Designing a nanobody against a bacterial pleckstrin homology domain

The target is a pleckstrin homology domain-containing protein from Buchananella hordeovulneris. The surface the nanobody covers spans helices, strands and loops, and mixes hydrophobic side chains with charged ones.

Target sequence: MSWFAVNKLEMVDICDISAEFSPVLMENERVVLGFKGIRDAVVFTDRRVLFMNRQGLTGKKTAYTTIPYTRIQAFELETAGTLDIDSEVKMWVAGLGAARLCFTPGTFIYGIGELLNEKCLNY

Starting nanobody: QVQLQESGGGLVQSGGSLRLSCAASRNKLIAFRYGWYRQAPGNQRELVASITLGFDTKYVDSVKGRFTISRDIAENTVYLQMNSLNPEDTAVYYCKGPFYVGETPYDYWGKGTQVTVSS

The two are predicted to dock like this:
């Protein structure tokens, strides 16, 4: 059961996607990985996982959702096994449930795993 | 196909400084970890410093306080600032980055750049 899901995420150039998050990025915050879906975007920074979703009454409102690495209780990597199967990352946040990220085939999921290992397991 | 291109080596006097750079190709593959390695004549190649996507750094004891590894994620480039160099630092320095193609990690090495420290 996930309270938040984004699908068809494809890795993109961090220079391009960083501008879309500029209203909410901290001055010294560094975007490390960036992904875009159909209506959504996700960046992994040195501080947090940061989501952007279009919503609102006019369809022009943007929601920015933050999951600090320190608040991720558990995470799961589900690899594709082949290049033509989607892969997933799930992150459980206490009180909210799971955030689910679904990636297009060939996505750099092990790099996401290494980043989550570093940020979530090293205090 | 990832290609690593090193630069910044050369001859320097003892006590001097050099800055090595390693640029990766501009494809969508990003190394989750970069390392600088060195090999002196007659020795095995040894890790000198490493840096992760999260900017966690590690150094071999002999270079701590003198060398600093850093990276620019947007430019897909890793650097090694080498200060207070001594003749023991003379070696060929190699950049290495494991990259994933799907689930399979591949190690990519640069061709090396010579660093020579004169006494």
């Amino acid at each position: 059961m996930s309270w938040f899901a984004v699908n068809k995420l494809e890795m993109v150039d961090i220079c391009d996607i960083s501008a879309e998050f500029s209203p909410v990025l901290m001055e010294n915050e560094r975007v490390v990985l960036g992904f875009k879906g159909i209506r959504d975007a996700v960046v992994f920074t040195d501080r947090r996982v940061l989501f952007m979703n279009r919503q609102g009454l006019t369809g022009k409102k943007t929601a920015y959702t933050t999951i600090p690495y320190t608040r991720i209780q558990a995470f799961e990597l589900e690899t594709a096994g082949t290049l033509d199967i989607d892969s997933e990352v799930k992150m459980w946040v206490a009180g909210l449930g799971a955030a689910r990220l679904c990636f297009t085939p060939g996505t750099f999921i092990y790099g996401i795993g290494e980043l989550l290992n570093e940020k979530c397991l090293n205090y | 196909q990832v290609q690593l291109q090193e630069s910044g080596g050369g001859l320097v006097q003892s006590g001097g400084s050099l800055r090595l750079s390693c640029a990766a190709s501009r494809n969508k593959l990003i190394a989750f970890r970069y390392g600088w390695y060195r090999q002196a004549p007659g020795n095995q190649r040894e890790l000198v410093a490493s840096i992760t996507l999260g900017f966690d750094t590690k150094y071999v004891d002999s270079v701590k306080g003198r060398f600093t590894i850093s990276r620019d994620i947007a430019e897909n480039t890793v650097y090694l600032q080498m200060n207070s160099l001594n003749p023991e630092d003379t070696a060929v320095y190699y950049c290495k980055g494991p990259f994933y193609v799907g689930e399979t990690p591949y190690d990519y090495w640069g061709k090396g750049t010579q660093v020579t420290v004169s006494s």

Numbering is sequential along each chain, with no antibody scheme. All structures here are computed, so every effect on binding is a prediction rather than a measurement.

At the start, the nanobody's CDR2 loop lies against target Val32, Leu33 and the helical Glu118 and Lys119. CDR1 meets target Met11 and Glu114, CDR3 reaches target Tyr110, and the framework touches target Ile14 and Arg30. All substitutions are in the binder, and each variant is built on and compared with the best design so far.

1. Phe32Trp/Tyr34Trp/Thr52Arg. In CDR1, Phe32 rests against target Glu114 and Tyr34 has no steady contact, while Thr52 in CDR2 hydrogen-bonds to target Glu118. The variant ranks worse than the start and has no reliable modeled pose. All three side chains grow, but the contacts cannot tell us whether one substitution or the combination is responsible.

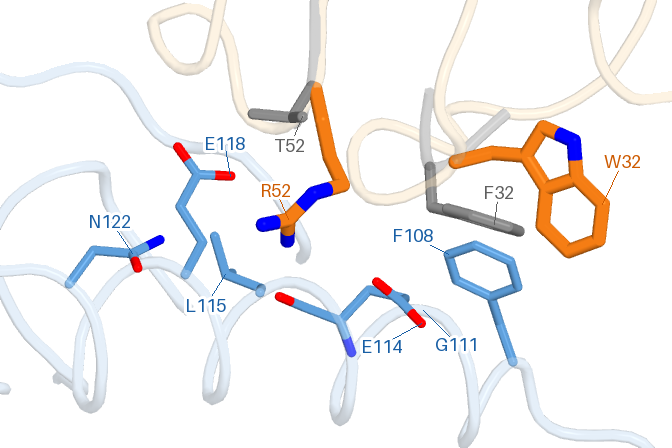
Phe32Trp and Thr52Arg, overlaid on the earlier pose near target Glu114 and Glu118, with old side chains gray, new ones orange and target residues blue. The close-ups each come from a single predicted structure, whose polar contacts are dashed; the text counts only contacts that most of the models share.

2. Leu53Phe/Phe55Leu. These CDR2 residues exchange identities: Leu53 sits on target Val32 and Leu33, and Phe55 on target Arg30 and Asp46. The exchange is predicted to weaken binding, and the binder's placement becomes uncertain. Since the loop's composition is unchanged, shape at each position probably matters more than total hydrophobicity.

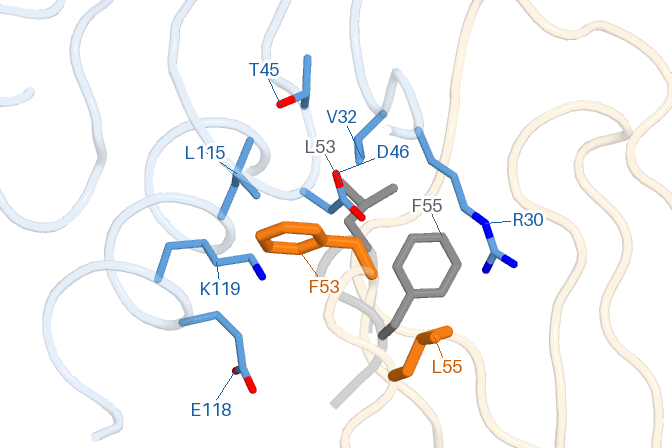
Leu53Phe and Phe55Leu near target Arg30, Val32 and Asp46.

3. Gly54Val/Asp56Asn/Tyr100Pro. The backbone of Gly54 hydrogen-bonds to target Glu118 and Lys119, Asp56 lies against Glu118, and Tyr100 in CDR3 covers target Phe108 and Tyr110. This variant comes out behind in the prediction, without a dependable pose. Valine may crowd the close backbone approach, and proline removes an aromatic contact while restricting the loop.

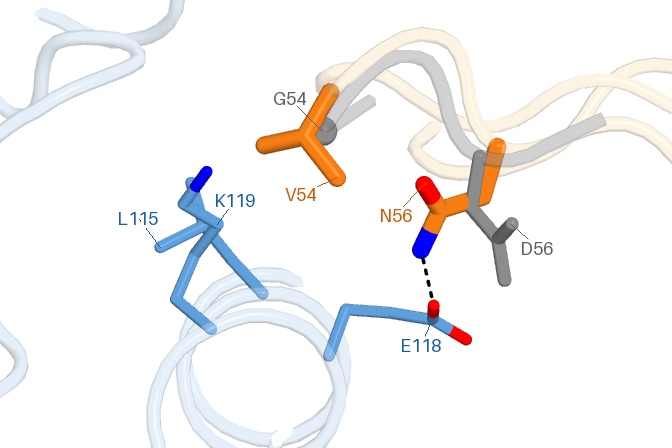
Gly54Val and Asp56Asn near target Leu115, Glu118 and Lys119.

4. Phe32Trp/Pro98Ser. Phe32 touches target Glu114, whereas Pro98 in CDR3 makes no lasting contact. The pair is expected to enhance affinity and becomes the best design so far. Trp32 stays on Glu114, binder Tyr100 gains a hydrogen bond to that glutamate, and binder Ile30 reaches target Phe108. Binder Asp56 also eases away from the like charge of Glu118. Ser98 has no steady contact, so the larger ring, a more flexible CDR3 or both may help the loops settle.

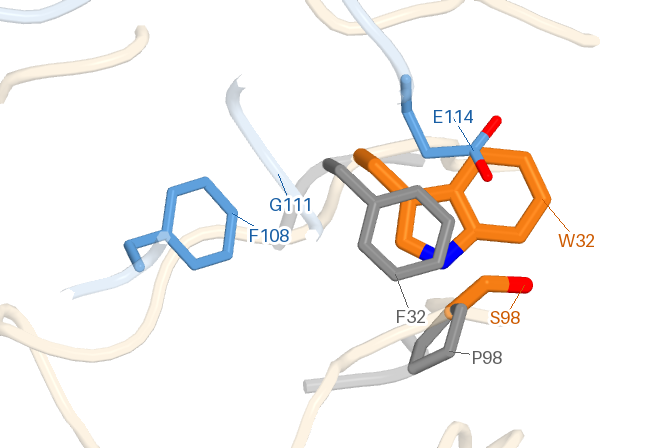
Phe32Trp and Pro98Ser with target Phe108, Gly111 and Glu114.

5. Phe55Ile/Gly102Ala. Phe55 now lies across target Arg30 and Val32, and Gly102 in CDR3 only grazes target Tyr110. The variant ranks worse. Ile55 keeps Arg30 but loses Val32, and Ala102 adds little. Binder Tyr100 takes over target Phe108 from Ile30, and Asp56 again approaches Glu118. A branched side chain may cover this patch less well than a flat ring.

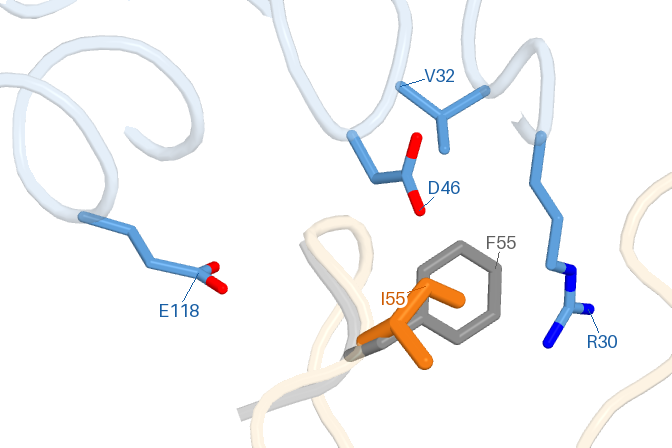
Phe55Ile near target Arg30, Val32 and Asp46.

6. Trp32Asp/Tyr100His. Both original residues touch target Glu114, with Tyr100 hydrogen-bonding to it and also resting on target Tyr110. The substitutions are expected to reduce affinity. Asp32 puts a negative charge beside Glu114, His100 loses steady contact, and binder Asp56 moves close to Glu118. Repulsion and lost aromatic packing probably both contribute.

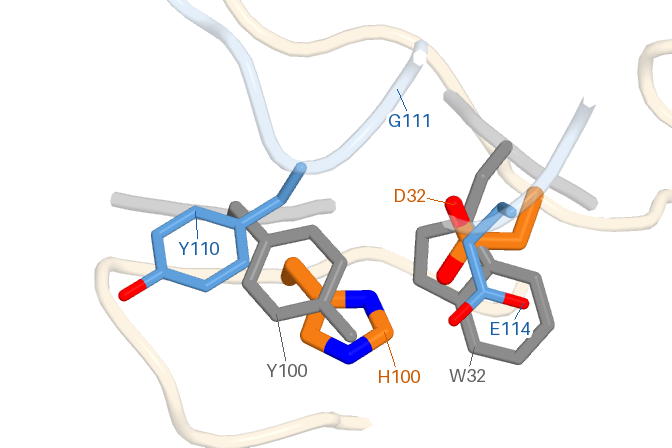
Trp32Asp and Tyr100His with target Tyr110, Gly111 and Glu114.

7. Trp32His/Gly54Trp/Tyr100Leu. Trp32 and Tyr100 flank target Glu114, while Gly54 bonds through its backbone to target Glu118 and Lys119. The result ranks far worse, and no convincing pose emerges. Tryptophan is unlikely to fit where glycine meets the helix, and leucine cannot supply tyrosine's side-chain hydrogen bond, though neither effect is isolated.

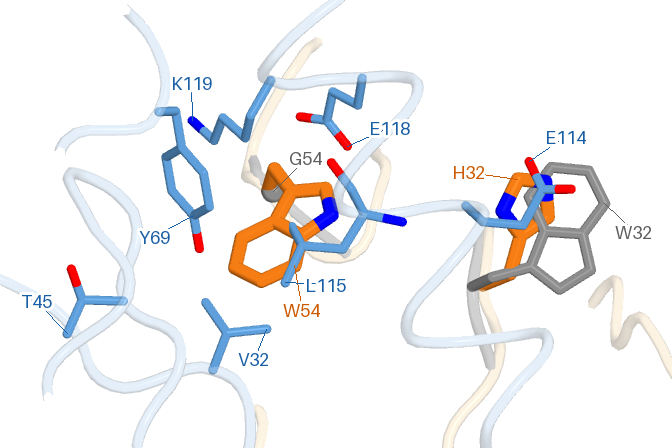
Gly54Trp and Trp32His, overlaid on the earlier pose near target Glu114, Glu118 and Lys119.

8. Ile30Phe/Phe55Val/Tyr100Ile. Ile30 in CDR1 contacts target Met11 and Phe108, Phe55 covers target Arg30 and Val32, and Tyr100 meets target Tyr110 and Glu114. The variant comes out far behind in the prediction, with its position on the target unresolved. Each CDR is altered, and trading two rings for branched side chains may remove too much contact surface.

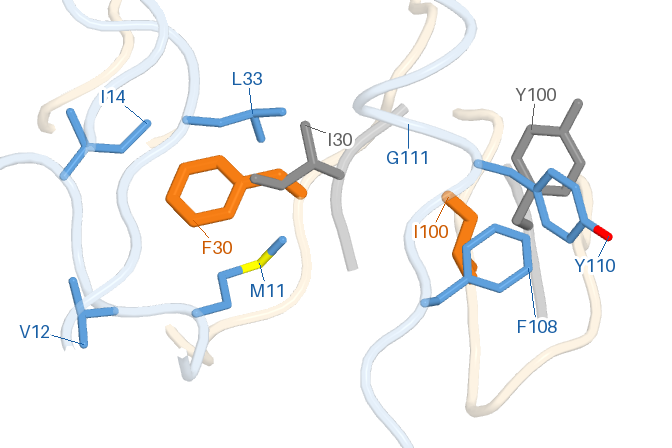
Ile30Phe and Tyr100Ile near target Met11, Phe108 and Tyr110.

9. Ile30Tyr/Asp56Lys. Ile30 lies on target Met11 and Phe108, and Asp56 just brushes target Glu118. The ranking is about the same, so the best design so far stays. Lys56 rests against Glu118 with a backbone hydrogen bond but no salt bridge, while binder Gly54 loses its bond to that residue. Tyr30 keeps Met11 and cedes Phe108 to binder Tyr100. Gains and losses appear to cancel.

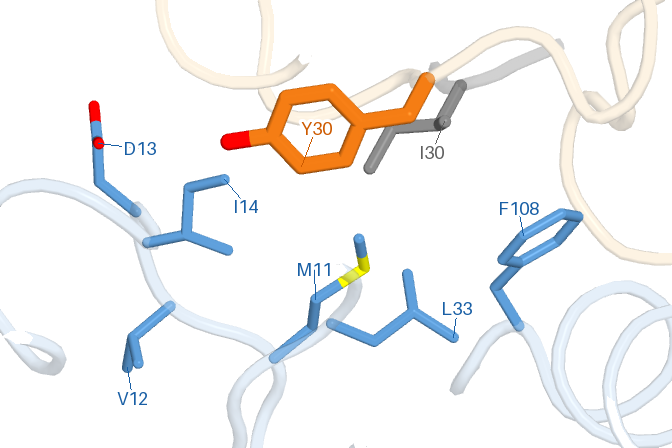
Ile30Tyr near target Met11, Ile14 and Phe108.

10. Thr52Arg/Asp56Asn. Thr52 hydrogen-bonds to target Glu118, which Asp56 scarcely reaches. This pair is predicted to strengthen binding greatly and is carried forward. Arg52 forms a salt bridge with target Glu114 while lying along Glu118. Asn56 settles against Glu118, and binder Leu53, Phe55 and Asn56 all gain backbone hydrogen bonds to it. Adding a positive charge and removing a negative one probably lets CDR2 close around the acidic helix. Each substitution appeared earlier in a variant that ranked worse, so context matters.

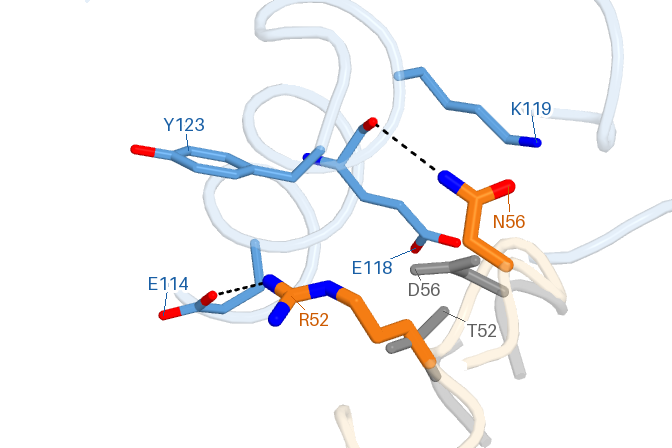
Thr52Arg and Asp56Asn with target Glu114, Glu118 and Lys119.

11. Gly54Glu/Phe55Gly. Both original residues make backbone hydrogen bonds to target Glu118, and Phe55 now spans target Arg30, Val32 and Asp46. Affinity is expected to fall sharply, and the modeled pose is unreliable. A likely explanation is that glutamate brings bulk and like charge next to Glu118, while glycine leaves the neighboring patch uncovered.

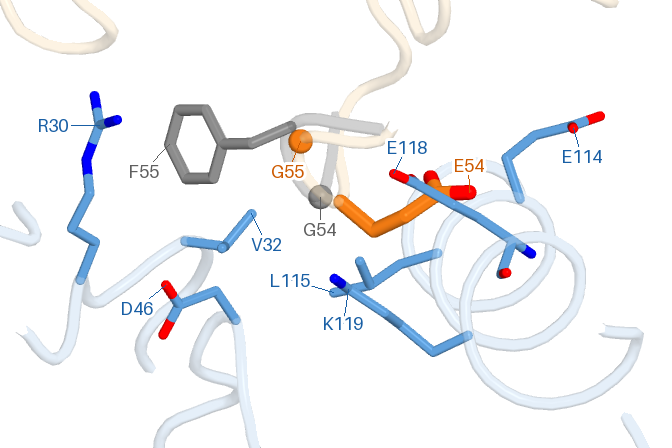
Gly54Glu and Phe55Gly, overlaid on the earlier pose near target Arg30, Val32 and Glu118.

12. Asn56Trp/Glu103Trp. Asn56 sits against target Glu118, and Glu103 in CDR3 touches target Tyr110. With tryptophan at both positions, the design ranks far worse and has no well-defined placement. A bulky ring at 56 might disturb the CDR2 hydrogen bonds, but the substitution at 103 could also be responsible.

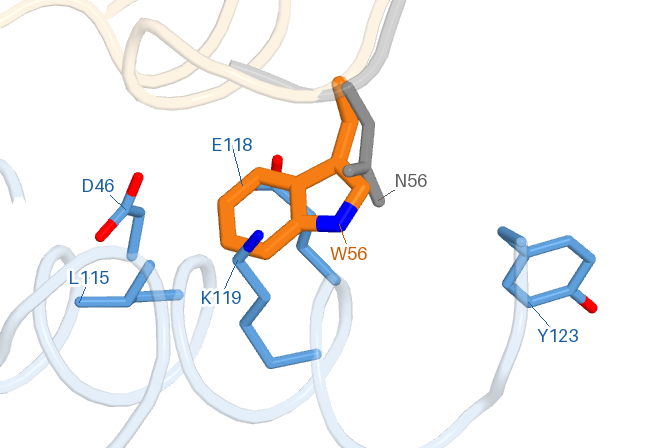
Asn56Trp, overlaid on the earlier pose near target Glu118, Lys119 and Tyr123.

13. Arg52Ile/Gly54His/Phe55Asp. Arg52 pairs with target Glu114, Gly54 bonds to target Glu118 and Lys119, and Phe55 covers target Arg30, Val32 and Asp46. The prediction puts this variant far behind, with no trustworthy pose. Isoleucine cannot form the salt bridge, histidine may crowd the helix, and aspartate would bring negative charge near Asp46 and Glu118.

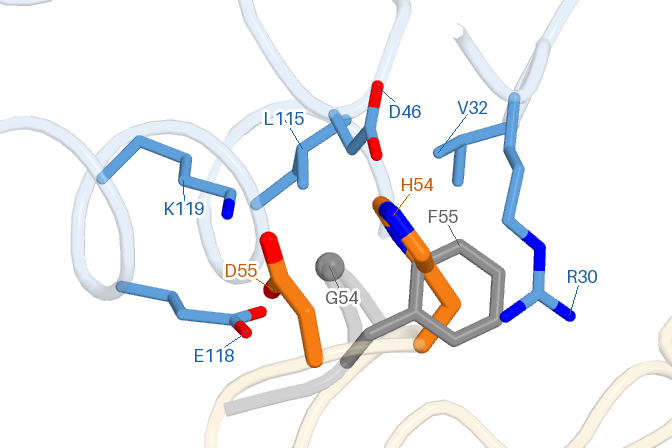
Gly54His and Phe55Asp, overlaid on the earlier pose near target Asp46, Glu118 and Lys119.

14. Ile30Phe/Asn56His. Ile30 contacts target Met11 and Phe108, and Asn56 hydrogen-bonds through its backbone to target Glu118. The variant is predicted to weaken binding severely, and its pose is uncertain. The contacts offer no explanation. Tyrosine at 30 and lysine at 56 were tolerated together in variant 9, so size alone is an unlikely answer.

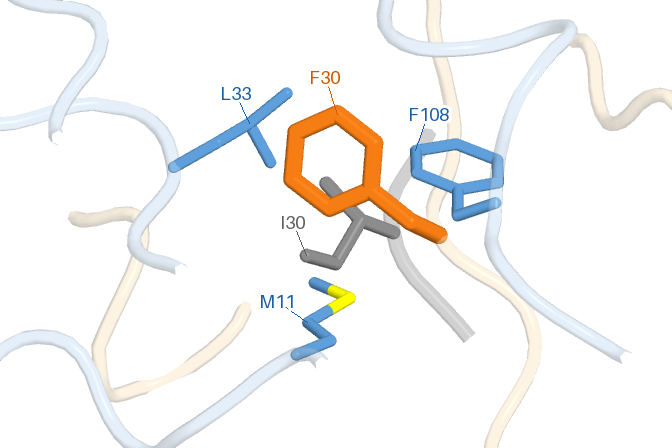
Ile30Phe, overlaid on the earlier pose near target Met11, Leu33 and Phe108.

15. Arg33Lys/Tyr34Trp/Glu103Asp. Neither Arg33 nor Tyr34 in CDR1 steadily touches the target, while Glu103 rests on target Tyr110. The variant comes out ahead in the prediction and becomes the best design so far. Asp103 keeps Tyr110, and Lys33 and Trp34 gain no contacts, so any benefit may be indirect, through loop support. All three substitutions from variant 1 are now present, which shows how much their effect depends on the surrounding sequence.

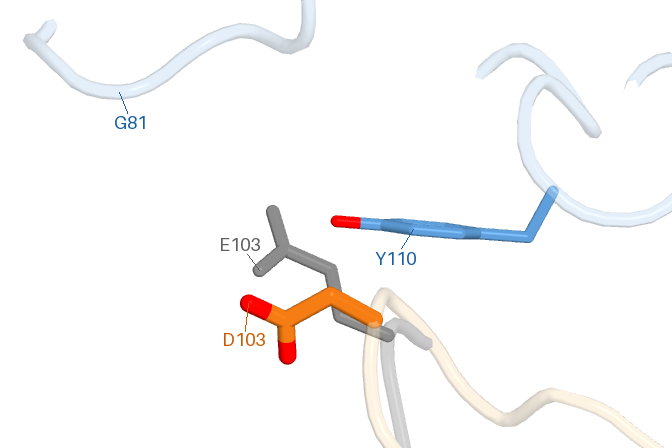
Glu103Asp with target Gly81 and Tyr110.

16. Arg52Tyr/Phe55Leu/Asp103Tyr. Arg52 makes the salt bridge to target Glu114, Phe55 spans target Arg30, Val32 and Asp46, and Asp103 touches target Tyr110. The variant ranks worse. Tyr103 spreads over target Thr79, Gly81, Thr82 and Leu83 and hydrogen-bonds to the Ala80 backbone. However, Tyr52 gives up the salt bridge while lying on target Glu118 and Tyr123, and Leu55 loses Val32 and Asp46. The added peripheral contact apparently does not compensate for these CDR2 losses.

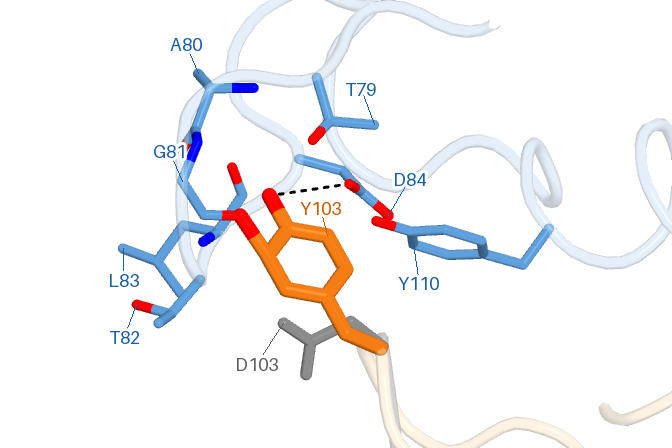
Asp103Tyr near target Thr79, Ala80, Gly81, Leu83 and Tyr110.

The best design overall is variant 15, carrying Phe32Trp/Arg33Lys/Tyr34Trp/Thr52Arg/Asp56Asn/Pro98Ser/Glu103Asp. It ranks far better than the start, and its interface is predicted with confidence.

Final nanobody: QVQLQESGGGLVQSGGSLRLSCAASRNKLIAWKWGWYRQAPGNQRELVASIRLGFNTKYVDSVKGRFTISRDIAENTVYLQMNSLNPEDTAVYYCKGSFYVGDTPYDYWGKGTQVTVSS

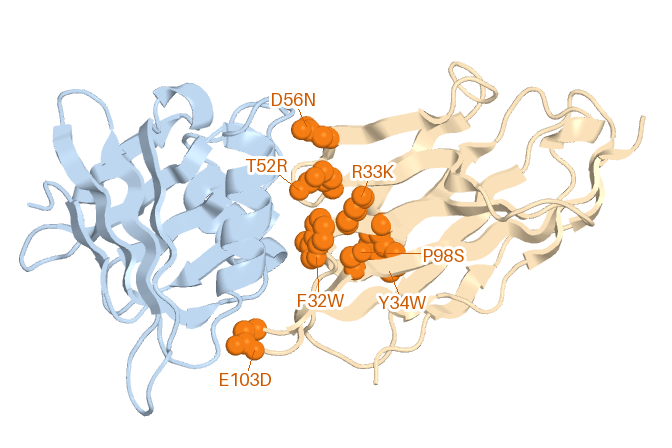
The whole final complex, with the target pale blue, the binder pale orange and side chains that differ from the start as orange spheres.

What does this target want from a binder? The predictions favor, above all, a good match to the helix bearing Glu114 and Glu118. Around Glu114 they favor binder Arg52 for a salt bridge, Trp32 for packing and Tyr100 for a hydrogen bond, with the tyrosine ring also covering target Tyr110. Around Glu118 they favor backbone hydrogen bonds from binder positions 53 to 56, with glycine at 54 and neutral asparagine at 56.

Hydrophobic packing completes the modeled interface. Binder Phe55 covers target Arg30, Val32 and Asp46, Leu53 meets Val32, and Ile30 meets Met11 and Phe108. In the framework, which was never varied at these positions, Ile73 and Ala74 rest on target Ile14 and Arg71 makes a backbone hydrogen bond with target Arg30.

The predictions disfavor acidic side chains beside the two target glutamates, any side chain at 54, and loss of the rings at 55 and 100. Every variant that replaced Gly54, Phe55 or Tyr100 ranked worse, although each carried other substitutions too, so these preferences are inferences from combinations.